Scientist: The target is a cytoplasmic protein from Thermodesulfobacteriota.

Target sequence: MKKNRTAIFAFKGNPICFVHVLLNAIDLHEKKAEVKIILEGEATKLIAELRKSEHSLHVLYEKAKELNLIDAVCRACAMKMGVLEVAETEGFRIADDMKGHAGMAPYLAQGYEIITL

Starting antibody Fv: VH: EVQLQESGPSLVKPSQTLSLTCSVTGDSVTSGLQSWIRKFPGNKLEYMGYISSSGKTGYHPSLKSRISITRDTSKNQHYLQLSSVTTEDTATYYCANLGRGYWGEGTLVTVSA VL: DIVLTQSPATLSVTPGDSVSLSCRASQSVENDLHWYQQKSHESPRLLIKYASLSRSGIPSRFSGSGSGTDFTLSINSVETEDFGMYFCQQRYEVLTTFGGGTKLEIK

Predicted structure:
């Protein structure tokens, strides 16, 4: 049984929740599984918070970015949270395929299992 | 795999407009800030400007009167236009997504009579 | 805008030497200062992010330090592959700028 493609849709802006998104994505990656993180909802505001070097999750967040594990940021959510420009300067793909939001359908079409956190 | 590739003329006459294309494959031209950077013969880098995912632009102040960055999302390309060029605009021109560390290979443009 | 001044303009060294390259900003960029290497006929390569965070795959002999306005890239025991240009970049403002560069060359 082949089960090696995971798309983690992160909605919550709480860093305590988000550390588990980062840790699981990096762990899956190190174990040769395909994994992508999609930032939605309040989780999009973490882009502005975690880029600051004094944040305790900064190094972990930058590692996930370097490994290209963060696949997309929801446009409408990033606009609502006031972080669209920061997401753009970080180089992220801005997804709006579902009426301005990042949809799950493209990942399902590519064989990803969806996990929400 | 993400690839950025510059194309356009390698020789431009003074007073003309320099026009370059950046073709993006493996990623959307609306990802990040799509930027243009040039390297002069003396090995100095100059950030020229960007176009954002929403189409907003920002330009280096020294180029503001002469530069235009545009894009065509249907072709997944963005474009640099630099008007009224002089020999001082001779450089290698790069397109880039700096936030992700993606750079094109660069294209040398010589401005010469 | 923010001016980055790199010194020295040229560093001539023998492989095995240790060196420090300086970058000074005209105003505070906090830790939003990044270091690139560019070898002849190549595109720039990001070495150090946020003043001191090394990118994966970068040899451990490269390290960065500093904050605010004064930044240093250190190379312990220079190898022959390290010769080329080194640039600092500030991303504190959306309109980023690069320093004037330091050329690392063989003595």
């Amino acid at each position: 049984m082949k089960k090696n493609r995971t798309a983690i849709f992160a909605f919550k802006g709480n860093p305590i929740c988000f550390v588990h998104v980062l840790l699981n994505a990096i762990d899956l990656h190190e174990k040769k599984a395909e994994v992508k993180i999609i930032l939605e909802g309040e989780a999009t505001k973490l882009i502005a918070e975690l880029r600051k070097s004094e944040h305790s999750l900064h190094v972990l967040y930058e590692k996930a970015k370097e490994l290209n594990l963060i696949d997309a940021v929801c446009r409408a959510c990033a606009m609502k949270m006031g972080v669209l420009e920061v997401a753009e300067t970080e180089g992220f793909r801005i997804a709006d395929d579902m009426k301005g939001h990042a949809g799950m359908a493209p990942y399902l079409a590519q064989g990803y299992e969806i996990i929400t956190l | 795999e993400v690839q950025l590739q510059e194309s356009g003329p390698s020789l431009v006459k003074p007073s003309q407009t320099l026009s370059l294309t950046c073709s993006v494959t493996g990623d959307s031209v609306t990802s990040g800030l799509q930027s243009w950077i040039r390297k002069f013969p003396g090995n100095k880098l100059e950030y020229m400007g960007y176009i954002s995912s929403s189409g907003k632009t920002g330009y280096h102040p020294s180029l503001k009167s002469r530069i235009s960055i545009t894009r065509d999302t249907s072709k997944n390309q963005h474009y640099l236009q630099l008007s009224s060029v002089t020999t001082e605009d001779t450089a290698t021109y790069y397109c880039a997504n700096l936030g992700r560390g993606y750079w094109g290979e660069g294209t040398l443009v010589t401005v010469s009579a | 805008d923010i001016v980055l001044t790199q010194s020295p303009a040229t560093l001539s060294v023998t492989p095995g030497d240790s060196v420090s390259l300086s970058c000074r900003a005209s105003q505070s960029v906090e830790n939003d200062l990044h270091w690139y290497q560019q070898k002849s006929h190549e595109s720039p390569r990001l070495l150090i992010k946020y003043a001191s965070l090394s990118r994966s795959g970068i040899p451990s002999r490269f390290s960065g330090s500093g904050s605010g306005t004064d930044f240093t890239l250190s190379i312990n025991s220079v190898e022959t592959e390290d010769f080329g240009m080194y640039f600092c970049q500030q991303r504190y403002e959306v309109l980023t700028t690069f320093g004037g560069g330091t050329k690392l060359e063989i003595k």

Colleague: Every structure and binding outcome here is a computational prediction rather than a measurement.

Scientist: The first step is G to D at position H:32 and S to Y at H:53. What happens?

Colleague: It ranks far lower, with no reliable pose. H: and L: mark the antibody's heavy and light chains, each numbered sequentially; unprefixed residues are the target's. H:G32 in CDR-H1 makes a backbone hydrogen bond with F92, and H:S53 in CDR-H2 hydrogen-bonds to R75 and E88. Larger side chains may not fit, though either mutation could be responsible.

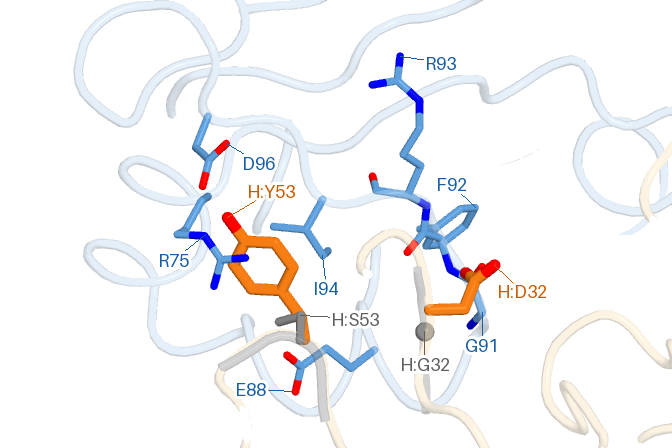
S to Y at H:53 and G to D at H:32, overlaid on the earlier pose near R75, E88 and F92, with old side chains gray, new ones orange and target residues blue. Here and below, any dashes link polar atoms that lie close in one sampled model; the text counts only contacts that most of the models share.

Scientist: And S to G at H:31?

Colleague: It underperforms badly in silico. Serine rests against R93. Glycine bonds to that residue's backbone instead, but the hydrogen bonds from H:G32 to F92 and H:N97 to G91 disappear. Its flexibility may let the loop settle differently.

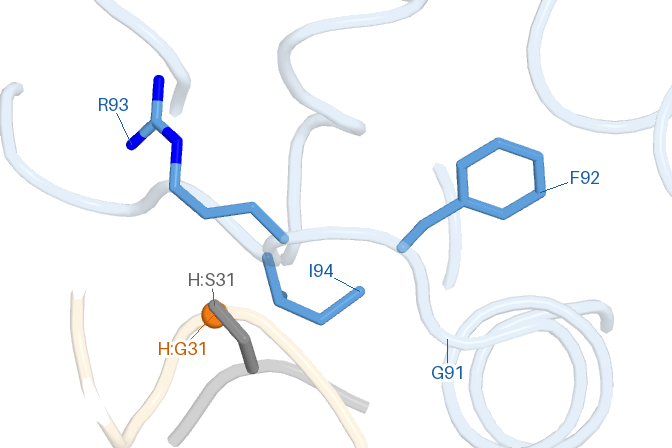
S to G at H:31, with target residues G91 through I94.

Scientist: What about L to V at H:33 with R to L at H:100?

Colleague: The modelled interaction gets much weaker. The shorter valine keeps its contacts with E88 but misses T89. Leucine at H:100, in CDR-H3, cannot make arginine's hydrogen bond to the I70 backbone, and L:K49 loses its salt bridge to E66. The two mutations' effects can't be separated.

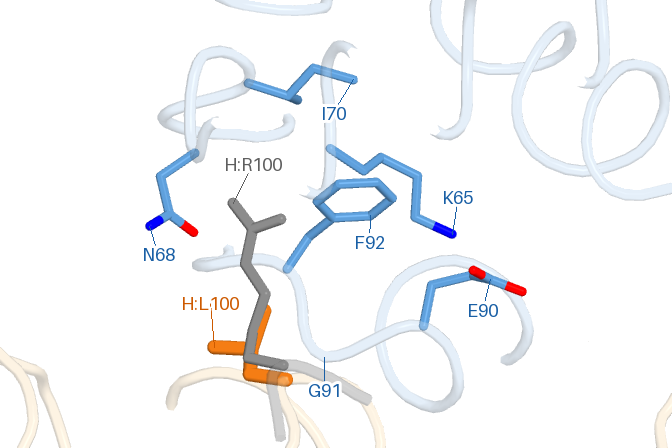
R to L at H:100, near N68, I70 and G91.

Scientist: T to I at H:30?

Colleague: That is predicted to weaken binding. Both residues only graze I94, so the added hydrophobic bulk gains no packing, while H:N97 loses its bond to G91. The local contacts don't explain that loss.

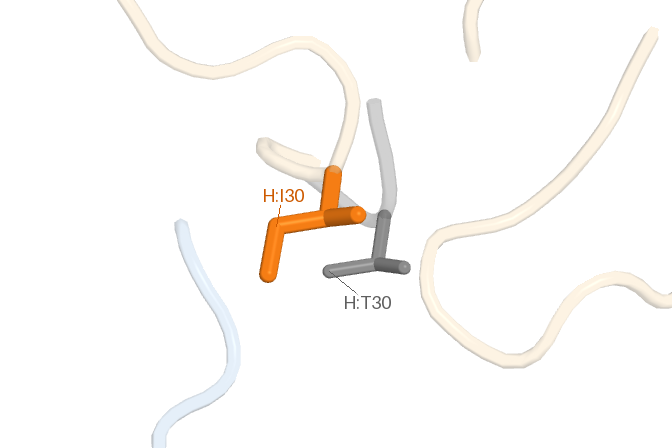
T to I at H:30, with no target residue close enough to draw.

Scientist: How about T to R at H:30 and Q to R at H:34?

Colleague: The pair ranks higher and becomes the baseline. Long, positive H:R30 forms a salt bridge with D96, despite lying near the like-charged R75. That bridge plausibly helps, but H:R34 could contribute indirectly, although neither it nor the glutamine has a steady target contact.

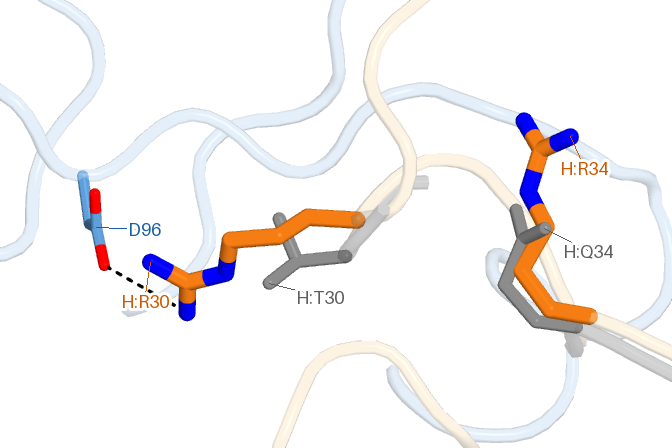
T to R at H:30 and Q to R at H:34, with D96.

Scientist: Then R to E at H:30 with S to R at H:53?

Colleague: This is less likely to bind, by the model. Glutamate has no stable target contact. H:R53 takes over the D96 bridge, but sits near R75 and gives up serine's hydrogen bonds to E88. Relocating the bridge apparently doesn't cover those costs.

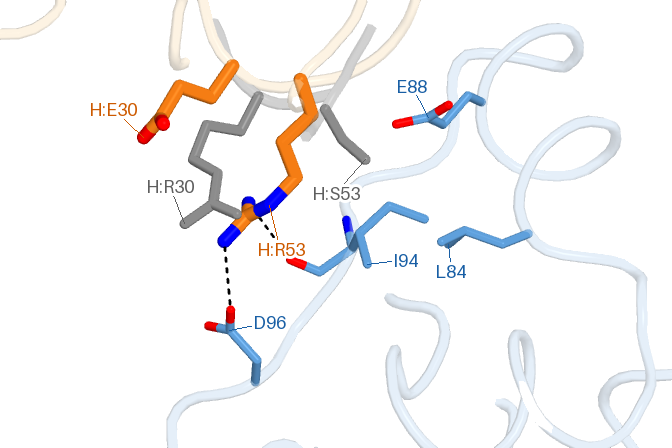
S to R at H:53 and R to E at H:30, near E88, I94 and D96.

Scientist: G to D at H:99 and S to R at L:56?

Colleague: They rank much lower, and the model finds no convincing pose. H:G99 skims T89, E90 and G91, where aspartate might be crowded or repelled. L:S56 in CDR-L2 lies against E66, bonding through its backbone. Arginine would match that charge but may be too bulky. Either could be the cause.

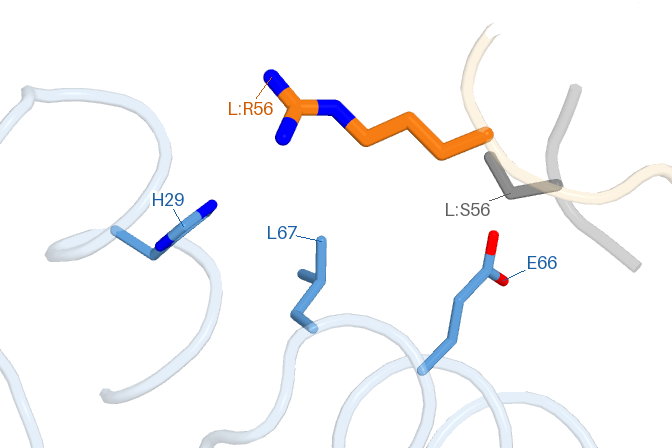
S to R at L:56, near H29, E66 and L67.

Scientist: S to G at H:52?

Colleague: Predicted binding is about the same, so the baseline stays. Both residues just brush E88, suggesting this hydroxyl contributes little.

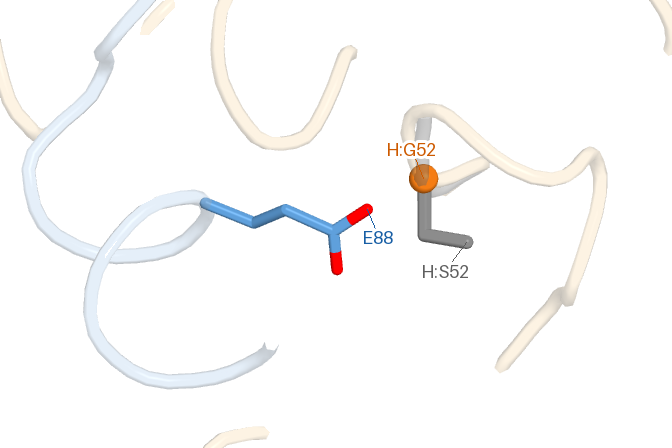
S to G at H:52, beside E88.

Scientist: What does G to P at H:101 do?

Colleague: It outperforms the baseline in silico and is carried forward. Neither residue holds a target contact, and H:R100 even loses its bond to I70, so contacts don't explain the gain. Replacing flexible glycine may steady CDR-H3.

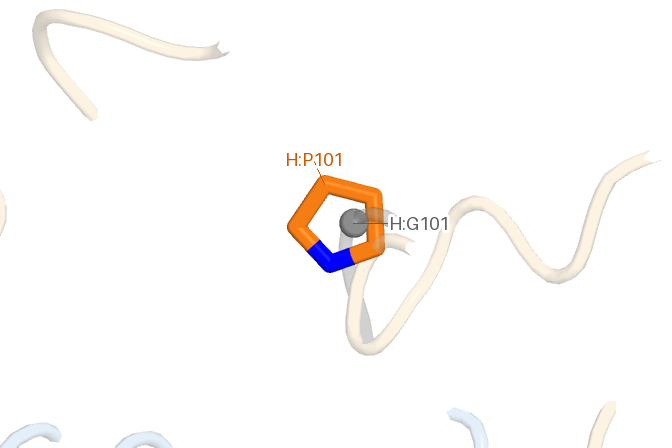
G to P at H:101, with no target residue within drawing range.

Scientist: S to Y at H:52 together with Y to Q at L:50?

Colleague: The ranking hardly moves, and the baseline stands. H:Y52 packs against E85 and E88 and hydrogen-bonds to T89. L:Q50 keeps tyrosine's contact with E62 but loses R51, H58 and the hydrogen bond to E90. Elsewhere H:K56 gains a bridge to E85, while H:G32 releases F92. Gains and losses may cancel.

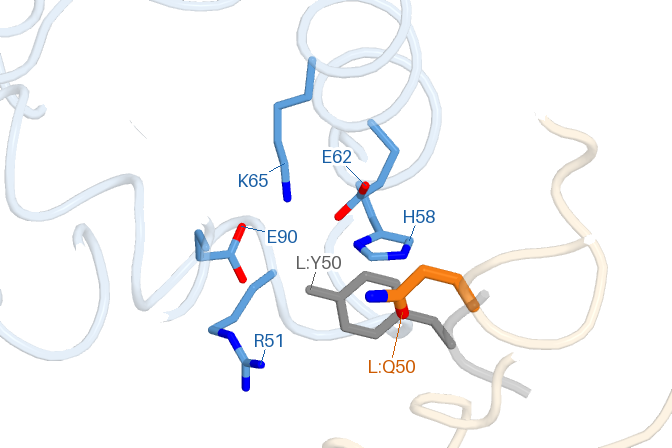
Y to Q at L:50, near R51, H58, E62 and E90.

Scientist: L to Y at H:33 and D to K at L:32?

Colleague: They are predicted to weaken binding sharply. H:Y33 loses leucine's backbone bond to E88 and its packing against T89. In CDR-L1, lysine replaces a salt bridge to R51 with two neighbouring positive charges. The pose shifts, breaking bonds to F92, G91 and N68. Both mutations are plausible causes.

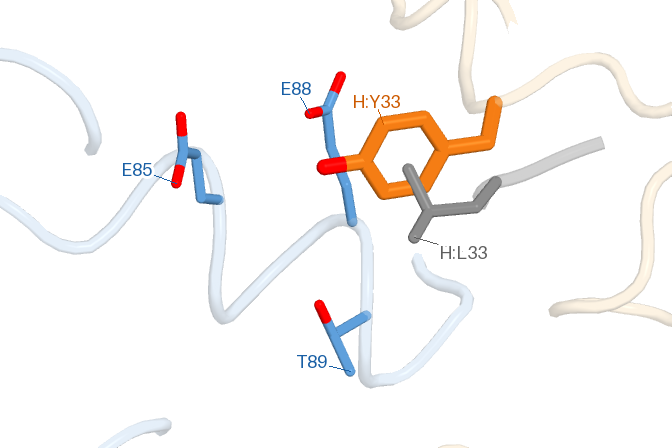
L to Y at H:33, near E85, E88 and T89.

Scientist: P to A at H:101 with N to S at L:31?

Colleague: They perform about equally to the baseline in silico, and aren't kept. Alanine, like proline, has no steady target contact, so leaving glycine behind may matter more than the ring. L:S31 retains asparagine's hydrogen bond to the target's S53, with less packing.

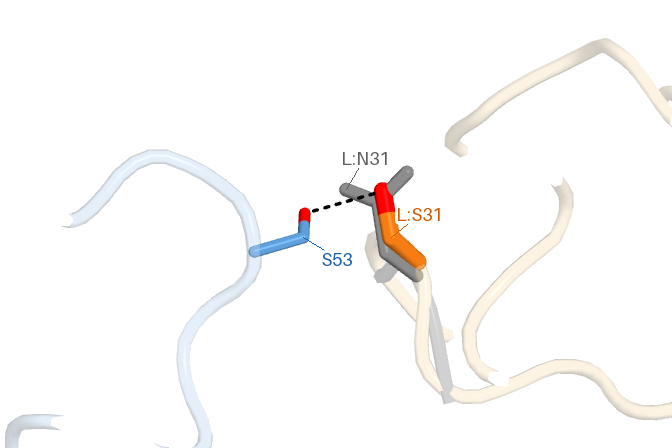
N to S at L:31, beside the target's S53.

Scientist: Y to R at L:50 and V to F at L:94?

Colleague: By the model, this is far less likely to bind. L:R50 bridges to E62 and E90 but comes close to positive R51. L:F94 in CDR-L3 touches E85 and T89, as valine does. Meanwhile the heavy chain loses backbone bonds to F92 and E88. Repulsion or added bulk may disturb the fit despite the new salt bridges.

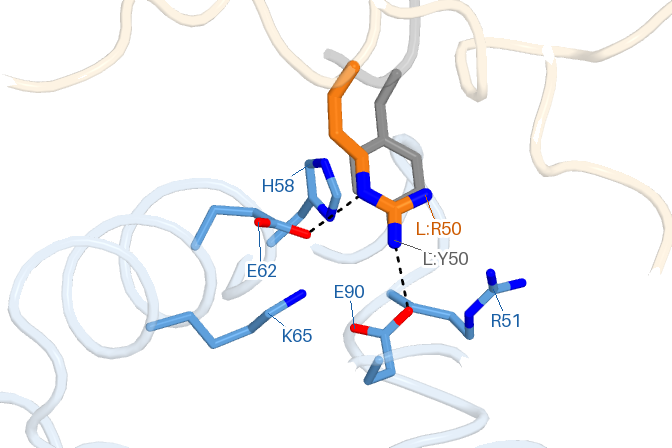
Y to R at L:50, among R51, E62 and E90.

Scientist: N to S at L:31 with Y to T at L:50?

Colleague: The modelled interaction gets stronger, making this the baseline. L:T50 trades tyrosine's broad contacts for a hydrogen bond and packing with H58, while L:S31 only grazes S53. H:G99 gains a backbone bond to K65 and H:S28 meets R93, though L:K49 loses its E66 bridge. Smaller side chains may let the antibody seat better. The serine also appeared in a neutral pair, which hints at threonine's role without isolating it.

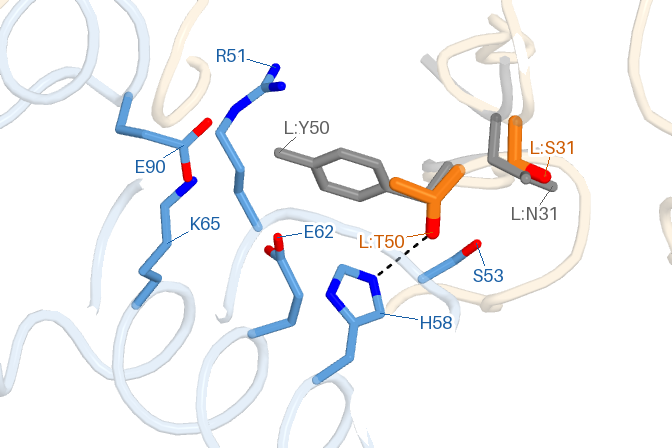
Y to T at L:50 and N to S at L:31, with S53, H58 and E62.

Scientist: And S to L at L:31?

Colleague: It ranks far lower, with no dependable pose. Asparagine and serine can both hydrogen-bond to the target's S53. Leucine's branched, nonpolar side chain cannot, and may fit this polar spot poorly.

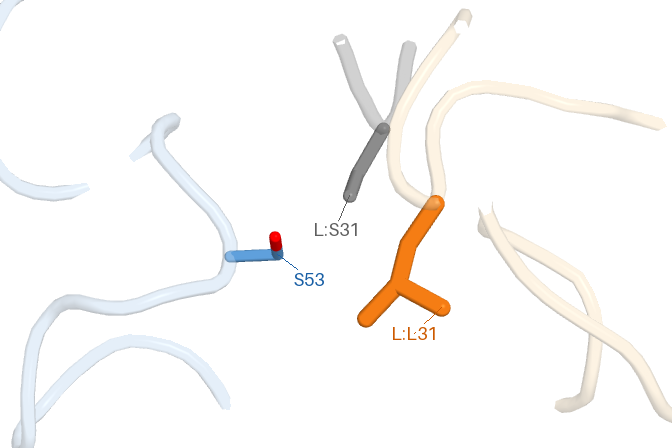
S to L at L:31, next to the target's S53.

Scientist: Which design is best overall?

Colleague: The one carrying H:R30, H:R34, H:P101, L:S31 and L:T50. It ranks far higher than the start, with a confidently predicted interface.

Final sequence: VH: EVQLQESGPSLVKPSQTLSLTCSVTGDSVRSGLRSWIRKFPGNKLEYMGYISSSGKTGYHPSLKSRISITRDTSKNQHYLQLSSVTTEDTATYYCANLGRPYWGEGTLVTVSA VL: DIVLTQSPATLSVTPGDSVSLSCRASQSVESDLHWYQQKSHESPRLLIKTASLSRSGIPSRFSGSGSGTDFTLSINSVETEDFGMYFCQQRYEVLTTFGGGTKLEIK

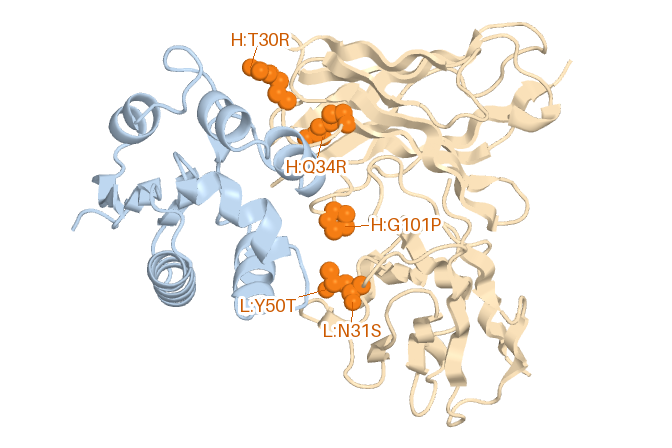
The final complex, with the target pale blue, the antibody pale orange and side chains that differ from the start as orange spheres.

Scientist: So what does this target want from a binder?

Colleague: The predictions favor a heavy chain fitted closely along E88 through I94. That means serine at H:31, glycine at H:32, leucine at H:33, and hydrogen bonds from H:S53 and H:N97. They also favor arginine at H:30 reaching D96, glycine at H:99, and proline or perhaps alanine at H:101, while H:52 appears tolerant.

On the light chain, they favor acidic L:E30 and L:D32 facing K52 and R51, and basic L:K49 and L:R55 facing E62 and E66. Small polar residues suit L:31, L:50 and L:56.

They disfavor glycine at H:31, isoleucine at H:30 and leucine at L:31. With less certainty, since those mutations come in pairs, they argue against bulk at H:32, H:53 and H:99, and positive charge beside R51.